Researcher: Which surface does this nanobody cover on its target, a DinB-like domain-containing protein from Chitinophagaceae?

The target sequence is: MQNQHETIYELLNGFSEEQLRQRIHNDKWSPFEQVAHLVSYQPVFLQRMQIIQQENDPLFGRYIADNDPAFIADCKRPLSELLDGLRSQRTDITNYLFGLTDASVRKTGRHPKYGLLTIAEWTEFFLLHEAHHLFSIFMLTRSTAPG

The starting nanobody is: DVQLVESGGGLVQAGGSLRLSCAASGFTFNNYYMYWGRQAPGKGREWVSGIDGIRGYTAYASSVKGRFTISRDNAKNTLYLQMNNLKPEDTALYYCVKARYVYDNLKPDWDEYAYWGQGTQVTVSS

Co-folded model of the target and the binder:
Amino acid sequence: MQNQHETIYELLNGFSEEQLRQRIHNDKWSPFEQVAHLVSYQPVFLQRMQIIQQENDPLFGRYIADNDPAFIADCKRPLSELLDGLRSQRTDITNYLFGLTDASVRKTGRHPKYGLLTIAEWTEFFLLHEAHHLFSIFMLTRSTAPG
Amino acid sequence: DVQLVESGGGLVQAGGSLRLSCAASGFTFNNYYMYWGRQAPGKGREWVSGIDGIRGYTAYASSVKGRFTISRDNAKNTLYLQMNNLKPEDTALYYCVKARYVYDNLKPDWDEYAYWGQGTQVTVSS
Repeated sequence: MQNQHETIYELLNGFSEEQLRQRIHNDKWSPFEQVAHLVSYQPVFLQRMQIIQQENDPLFGRYIADNDPAFIADCKRPLSELLDGLRSQRTDITNYLFGLTDASVRKTGRHPKYGLLTIAEWTEFFLLHEAHHLFSIFMLTRSTAPG
Repeated sequence: DVQLVESGGGLVQAGGSLRLSCAASGFTFNNYYMYWGRQAPGKGREWVSGIDGIRGYTAYASSVKGRFTISRDNAKNTLYLQMNNLKPEDTALYYCVKARYVYDNLKPDWDEYAYWGQGTQVTVSS
């Protein structure tokens, strides 16, 4: 949890912000948009975990980044601000999750596809989701040589 | 039980303003996206605006952007719509709408996944 997001700095090394903003495929996100999505998604995940503590088995809808004004706004921000935000948001998430009791970690929220998930299972999906986008960034930067 | 009670509608001349309110109960108001929808005579229901529970993000239909402002007071469980520079085409029954799902989209999947109030009539004369 604490360090997986730090891989992003190595993946972006050697590329300018202008290069990262270019879509290799017109219908697919650029590496920059992938980063912006990771930044906009972290507050969503944290709020979902907080709602699980407040309600009994809350029912969550599907998150669609292209419809999220936070994602649209983050796509307009400088890369350095996004990366600083990624780190500070991760600290907030880690501190929140670390502070939960065993009883709190066992509370569940309903995922629209996978059903009831514990805080621990939600956290595992968060890390898998992040790893997927980090891999997408890896593939995009390998197909576009630094230059 | 979810209850949404709209108020603040009325008759107003073109160019005028109205402020709609929606009193909400029966759910944890802060956790849910809230919406305004409207239905003009002989037309289908139209999404007007949405607001998230905590972050303060809003979205508007292109027809009202710049003229309407959605807001909420989470301490009072109340949703608002400030409508300025009203036009005759804004004439409709205005509905307060709650998403069925916690915290998802500013523009909902219409009809299947939302709770609707009774509506408050807004009539704009030319």

Modeller: It covers a helix face, the following loop and a short helical stretch beyond. All structures and outcomes here are computed, with no affinity measurements behind them. Numbering is sequential along each chain, not an antibody scheme.

In the binder's CDR1, N31 rests on target I51 and hydrogen-bonds to Q54 and E55. In CDR2, R55 forms a salt bridge with target D68, and Y57 lies against P69 and A70. In CDR3, Y101 and V102 follow target residues 59 to 61, Y103 meets target V44 and Q47, and L106 touches target P69.

Researcher: What do the binder mutations Y101T, Y103T and D104E do?

Modeller: This variant is predicted to bind far better and becomes the baseline. D104 only grazes target Y63, whereas the longer E104 lies against V44 and Y63 and forms a salt bridge with R48. T101 keeps the loop contacts, while T103 gives up V44 and Q47, including a hydrogen bond. The new charge pair plausibly helps, but no mutation is isolated.

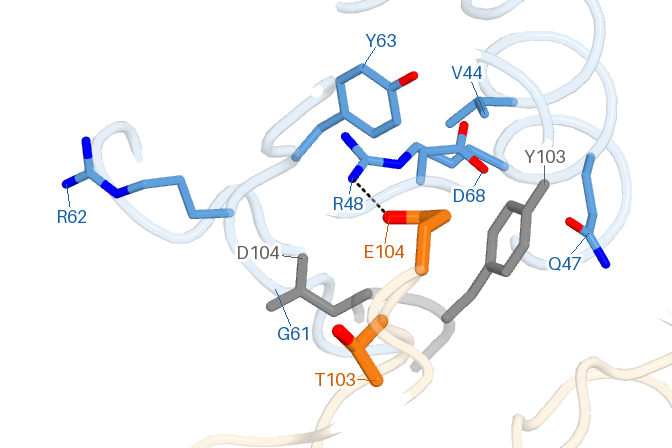
D104E and Y103T, with old side chains gray, new ones orange and target residues, including V44, Q47, R48 and Y63, blue. Dashes in these pictures mark polar contacts in a single prediction; the description keeps to bonds found in a majority of the models.

Researcher: What about adding N31Y, Y57A and T101F?

Modeller: They come out far behind in the prediction, with no reliable placement of the binder. Losing N31's hydrogen bonds or Y57's ring could be responsible, but there are no new contacts to judge from.

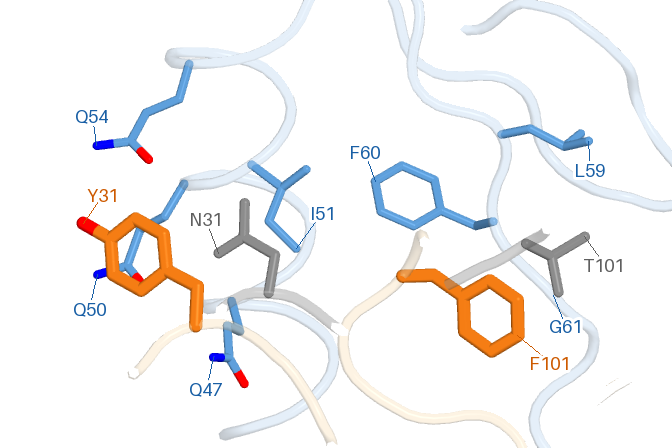
N31Y and T101F near target I51, Q54, L59 and F60.

Researcher: And Y57R alone?

Modeller: It is predicted to weaken binding greatly. The baseline's tyrosine covers target P69, A70 and A73. Arginine loses A73 but pairs with D68, and binder N105 gains a hydrogen bond to the backbone of target R62. Apparently these polar gains cannot replace a flat ring on a small nonpolar patch.

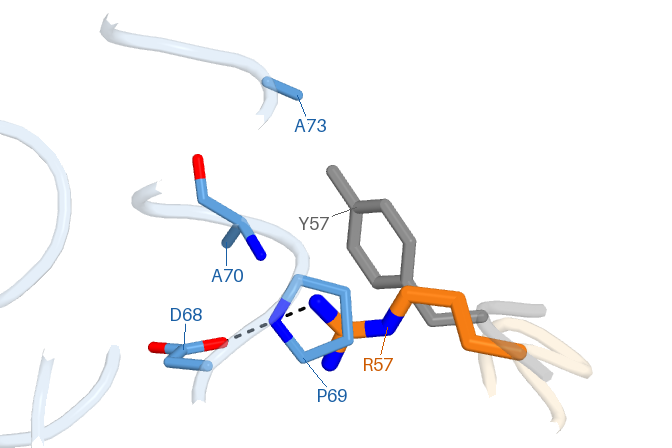
Y57R beside target D68, P69, A70 and A73.

Researcher: How does R100V fare in CDR3?

Modeller: It is computed to be unfavorable. Arginine leans on target L59, which valine hardly reaches, suggesting that its long aliphatic stem provides useful packing.

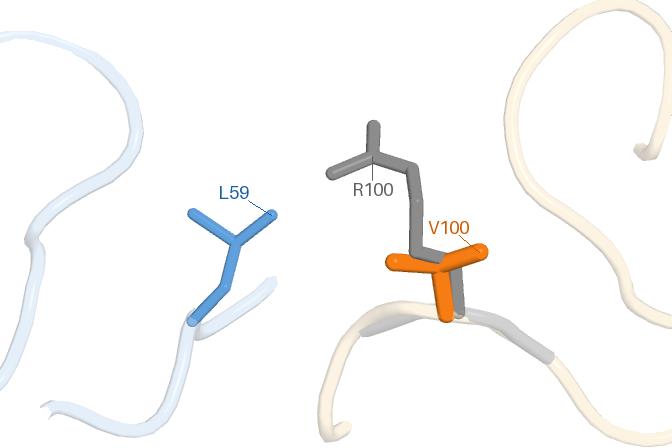
R100V beside target L59.

Researcher: What happens with T28R, V102F and N105W?

Modeller: The variant is predicted to bind worse. R28 adds a salt bridge to target E55 and a hydrogen bond to Q54's backbone, F102 keeps valine's contacts, and W105 reaches target I64 as well as N67. However, binder Y32 loses its hydrogen bond and packing with E55, and T101 no longer rests on G61. The larger side chains may displace their neighbors.

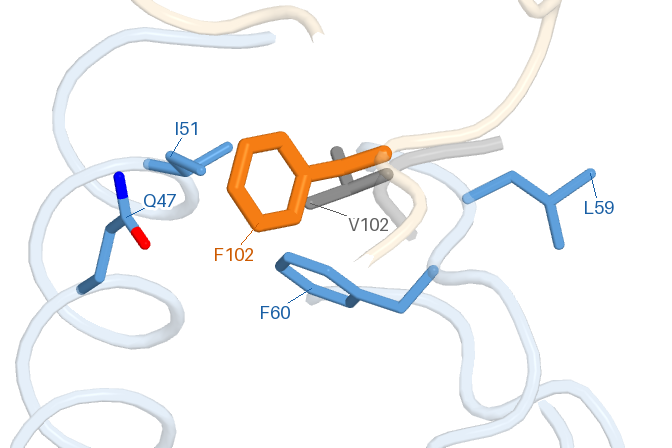
V102F among target Q47, I51, L59 and F60.

Researcher: And Y32W, V102I and E104R?

Modeller: That variant is far inferior by the score, and its bound position is uncertain. Arginine at 104 would put a positive charge near target R48, a plausible penalty, though the other mutations may contribute.

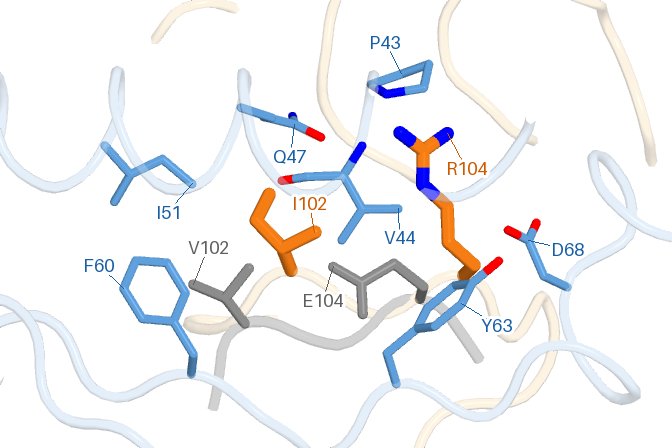
E104R and V102I near target V44, I51, F60 and Y63.

Researcher: What does N30I do in CDR1?

Modeller: Predicted binding is essentially unchanged, so the baseline stays. Asparagine only brushes target Q47, and isoleucine makes no lasting contact, so little seems to be at stake.

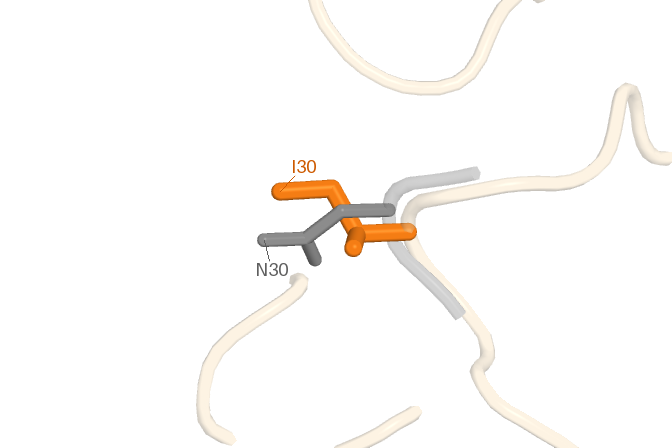
N30I, with no target residue close enough to be drawn.

Researcher: How about V102A with L106F?

Modeller: The pair comes out behind in the prediction. V102 sits against target I51 and F60, while its backbone hydrogen-bonds to those of L59 and G61. Alanine keeps all but the G61 bond, although binder T101 gains one there. F106 still touches target P69. Weaker backbone pairing may matter, but either mutation could carry the cost.

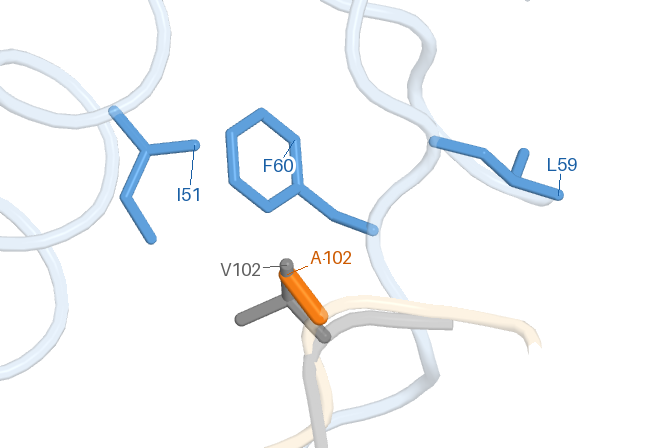
V102A beside target I51, L59 and F60.

Researcher: What follows from Y32N, T101N and N105S?

Modeller: They are predicted to weaken binding sharply. Position 32 lets go of target E55, 105 leaves N67, and 101 keeps L59 but loses F60 and G61. Binder V102 also slips off target I51. These small polar side chains seem unable to maintain the fit across both binder loops.

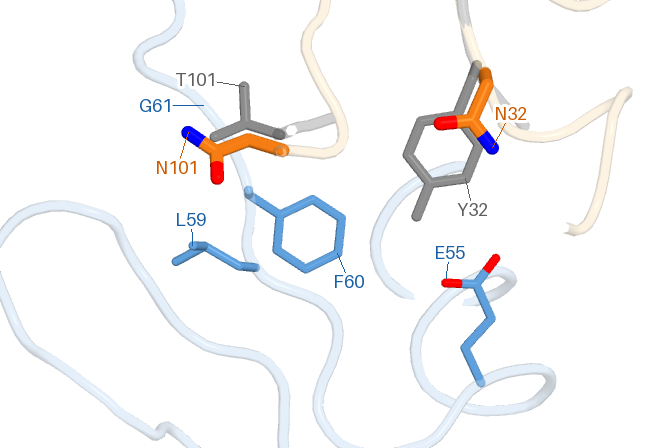
T101N and Y32N near target E55, L59, F60 and G61.

Researcher: And Y32R with Y57G?

Modeller: This is computed to be highly unfavorable, and no dependable bound arrangement emerges. It removes the rings that meet target E55 and the P69 patch, and glycine may also loosen CDR2. Their shares cannot be separated.

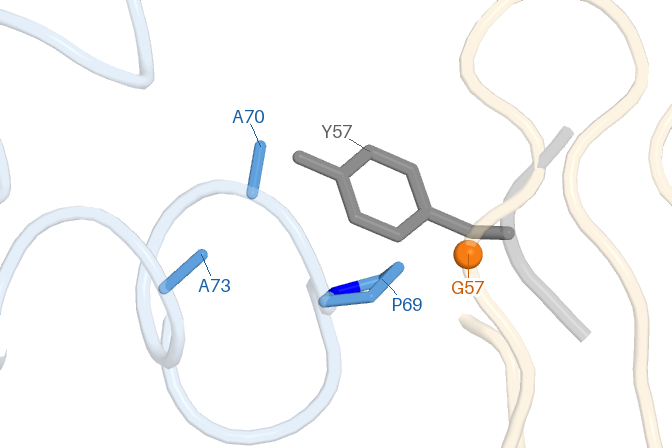
Y57G beside target P69, A70 and A73.

Researcher: What about Y57F and T101P?

Modeller: They come out about level in the prediction and are not kept. F57 retains target P69 and A70 but not A73, and P101 keeps threonine's loop contacts. In this pairing, the ring at 57 seems sufficient without its hydroxyl.

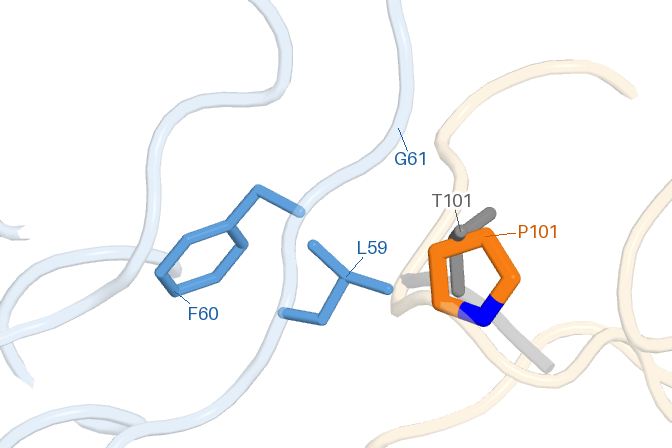
T101P against target L59, F60 and G61.

Researcher: How do T28F and I54N fare?

Modeller: The variant is predicted to bind better, and both mutations join the baseline. Threonine at 28 scarcely reaches target Q54 and E55, whereas phenylalanine lies against both, perhaps using the carbon portions of these polar residues. Position 54 of the binder has no stable contact before or after, so F28 is the likelier contributor, though it is not isolated.

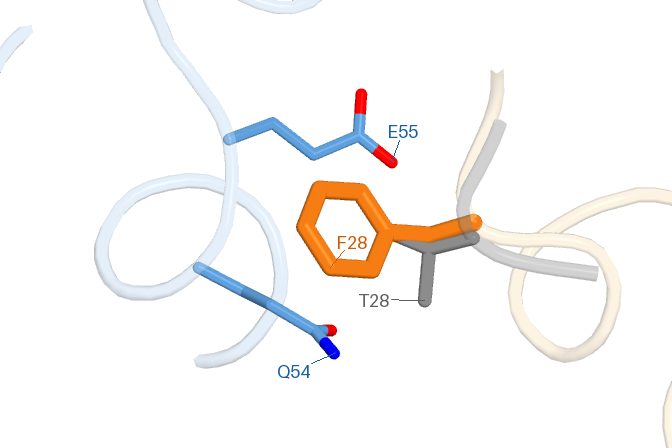
T28F beside target Q54 and E55.

Researcher: What does L106F do by itself?

Modeller: It is inferior by the score. Phenylalanine touches target P69 as leucine does, but neighboring binder N105 loses target N67. The bulkier ring may disturb this part of CDR3.

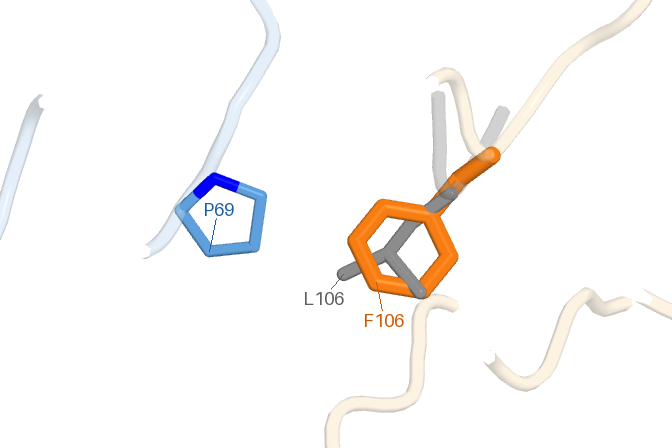
L106F beside target P69.

Researcher: And N31S with V102L?

Modeller: That variant is predicted to bind far worse and cannot be placed with confidence. Serine may be too short to bridge target Q54 and E55, and leucine may fit poorly against I51 and F60, but both are inferences from the old contacts.

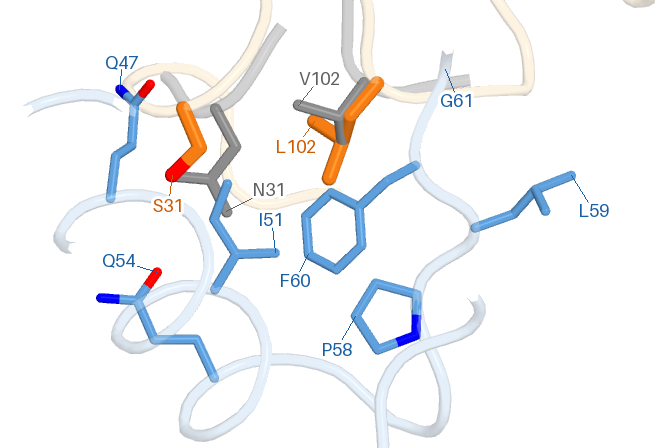
V102L and N31S near target I51, Q54, L59 and F60.

Researcher: What comes of F28Y?

Modeller: It is computed to be roughly neutral, so F28 stays. Tyrosine keeps the packing on target Q54 and E55 and adds a hydrogen bond to Q54's backbone. That bond may only repay the cost of taking the hydroxyl out of water.

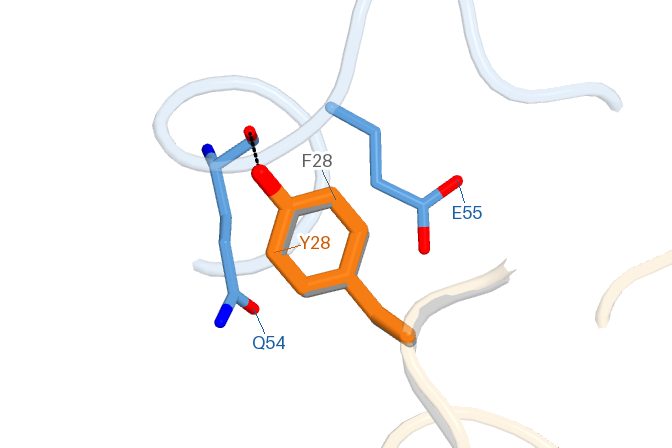
F28Y beside target Q54 and E55.

Researcher: How about L106P?

Modeller: It is predicted to strengthen binding and is carried forward. Proline keeps the contact with target P69, while binder T101 gains a hydrogen bond to G61's backbone and E104 settles against target D68. Proline restricts the backbone, so it may hold CDR3 in a shape that suits this surface.

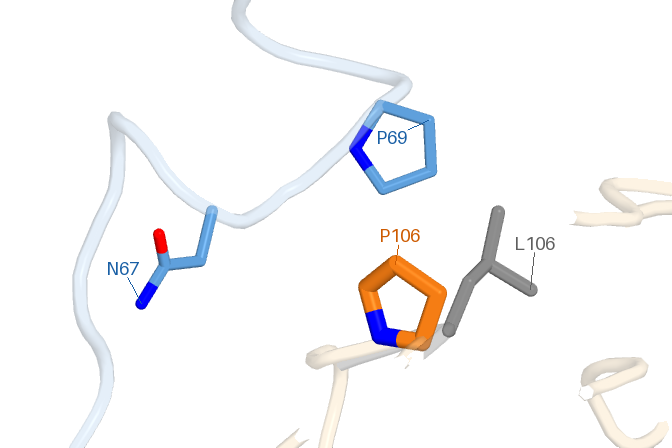
L106P beside target N67 and P69.

Researcher: And N31T, R55N and T101V?

Modeller: Together they come out far behind in the prediction, leaving no trustworthy binding geometry. R55N removes the charge that pairs with target D68, valine lacks T101's hydroxyl, and N31T may upset the bonds to target Q54 and E55. Any of these could contribute.

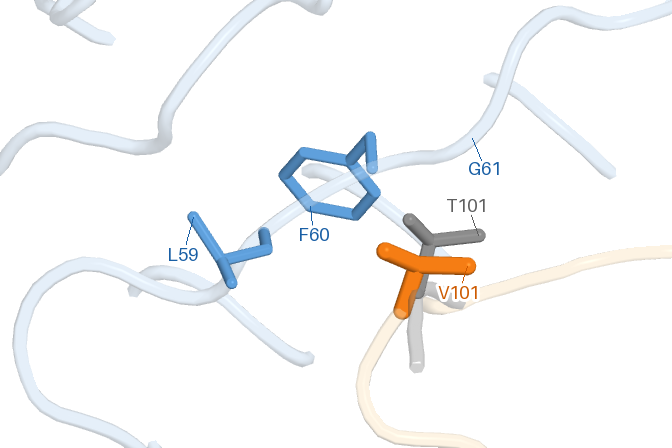
T101V beside target L59, F60 and G61.

Researcher: Which design is best overall?

Modeller: The one carrying T28F, I54N, Y101T, Y103T, D104E and L106P. It is predicted to bind far better than the start, with a confidently modelled interface.

Its sequence is: DVQLVESGGGLVQAGGSLRLSCAASGFFFNNYYMYWGRQAPGKGREWVSGIDGNRGYTAYASSVKGRFTISRDNAKNTLYLQMNNLKPEDTALYYCVKARTVTENPKPDWDEYAYWGQGTQVTVSS

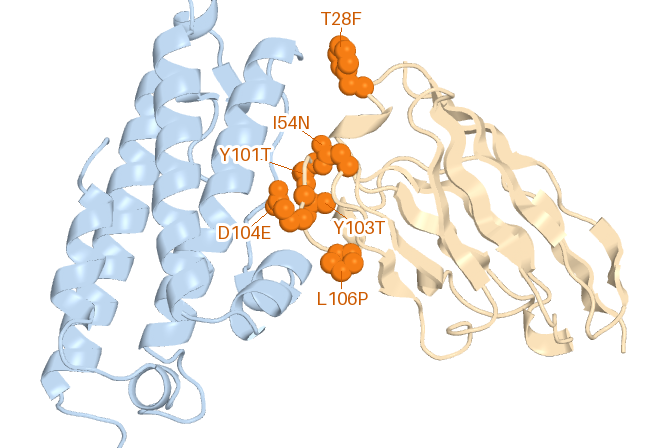
The final complex, with the target pale blue, the binder pale orange and side chains that differ from the start as orange spheres.

Researcher: What does this target want from a binder?

Modeller: The predictions favor a CDR3 that pairs its backbone with target L59 and G61, with V102 against I51 and F60. Around it, they favor R100's long side chain on target L59, threonine at 101 along the loop (proline also seems tolerated), an acidic E104 reaching target R48, N105 on N67, and proline at 106 against P69. Elsewhere they favor aromatic rings at binder positions 28 and 57, hydrogen bonds from N31 and Y32 to the target's Q54 and E55 patch, and a positive R55 opposite target D68. Support for binder positions 31, 32, 55, 101, 102, 104 and 105 comes only from combined mutations, as does the gain from a ring at 28.

The predictions disfavor arginine at 57, valine at 100 and phenylalanine at 106, along with combinations that strip the polar anchors or reverse the charge at 104. Extra contacts alone do not ensure better predicted binding, especially when existing ones are lost.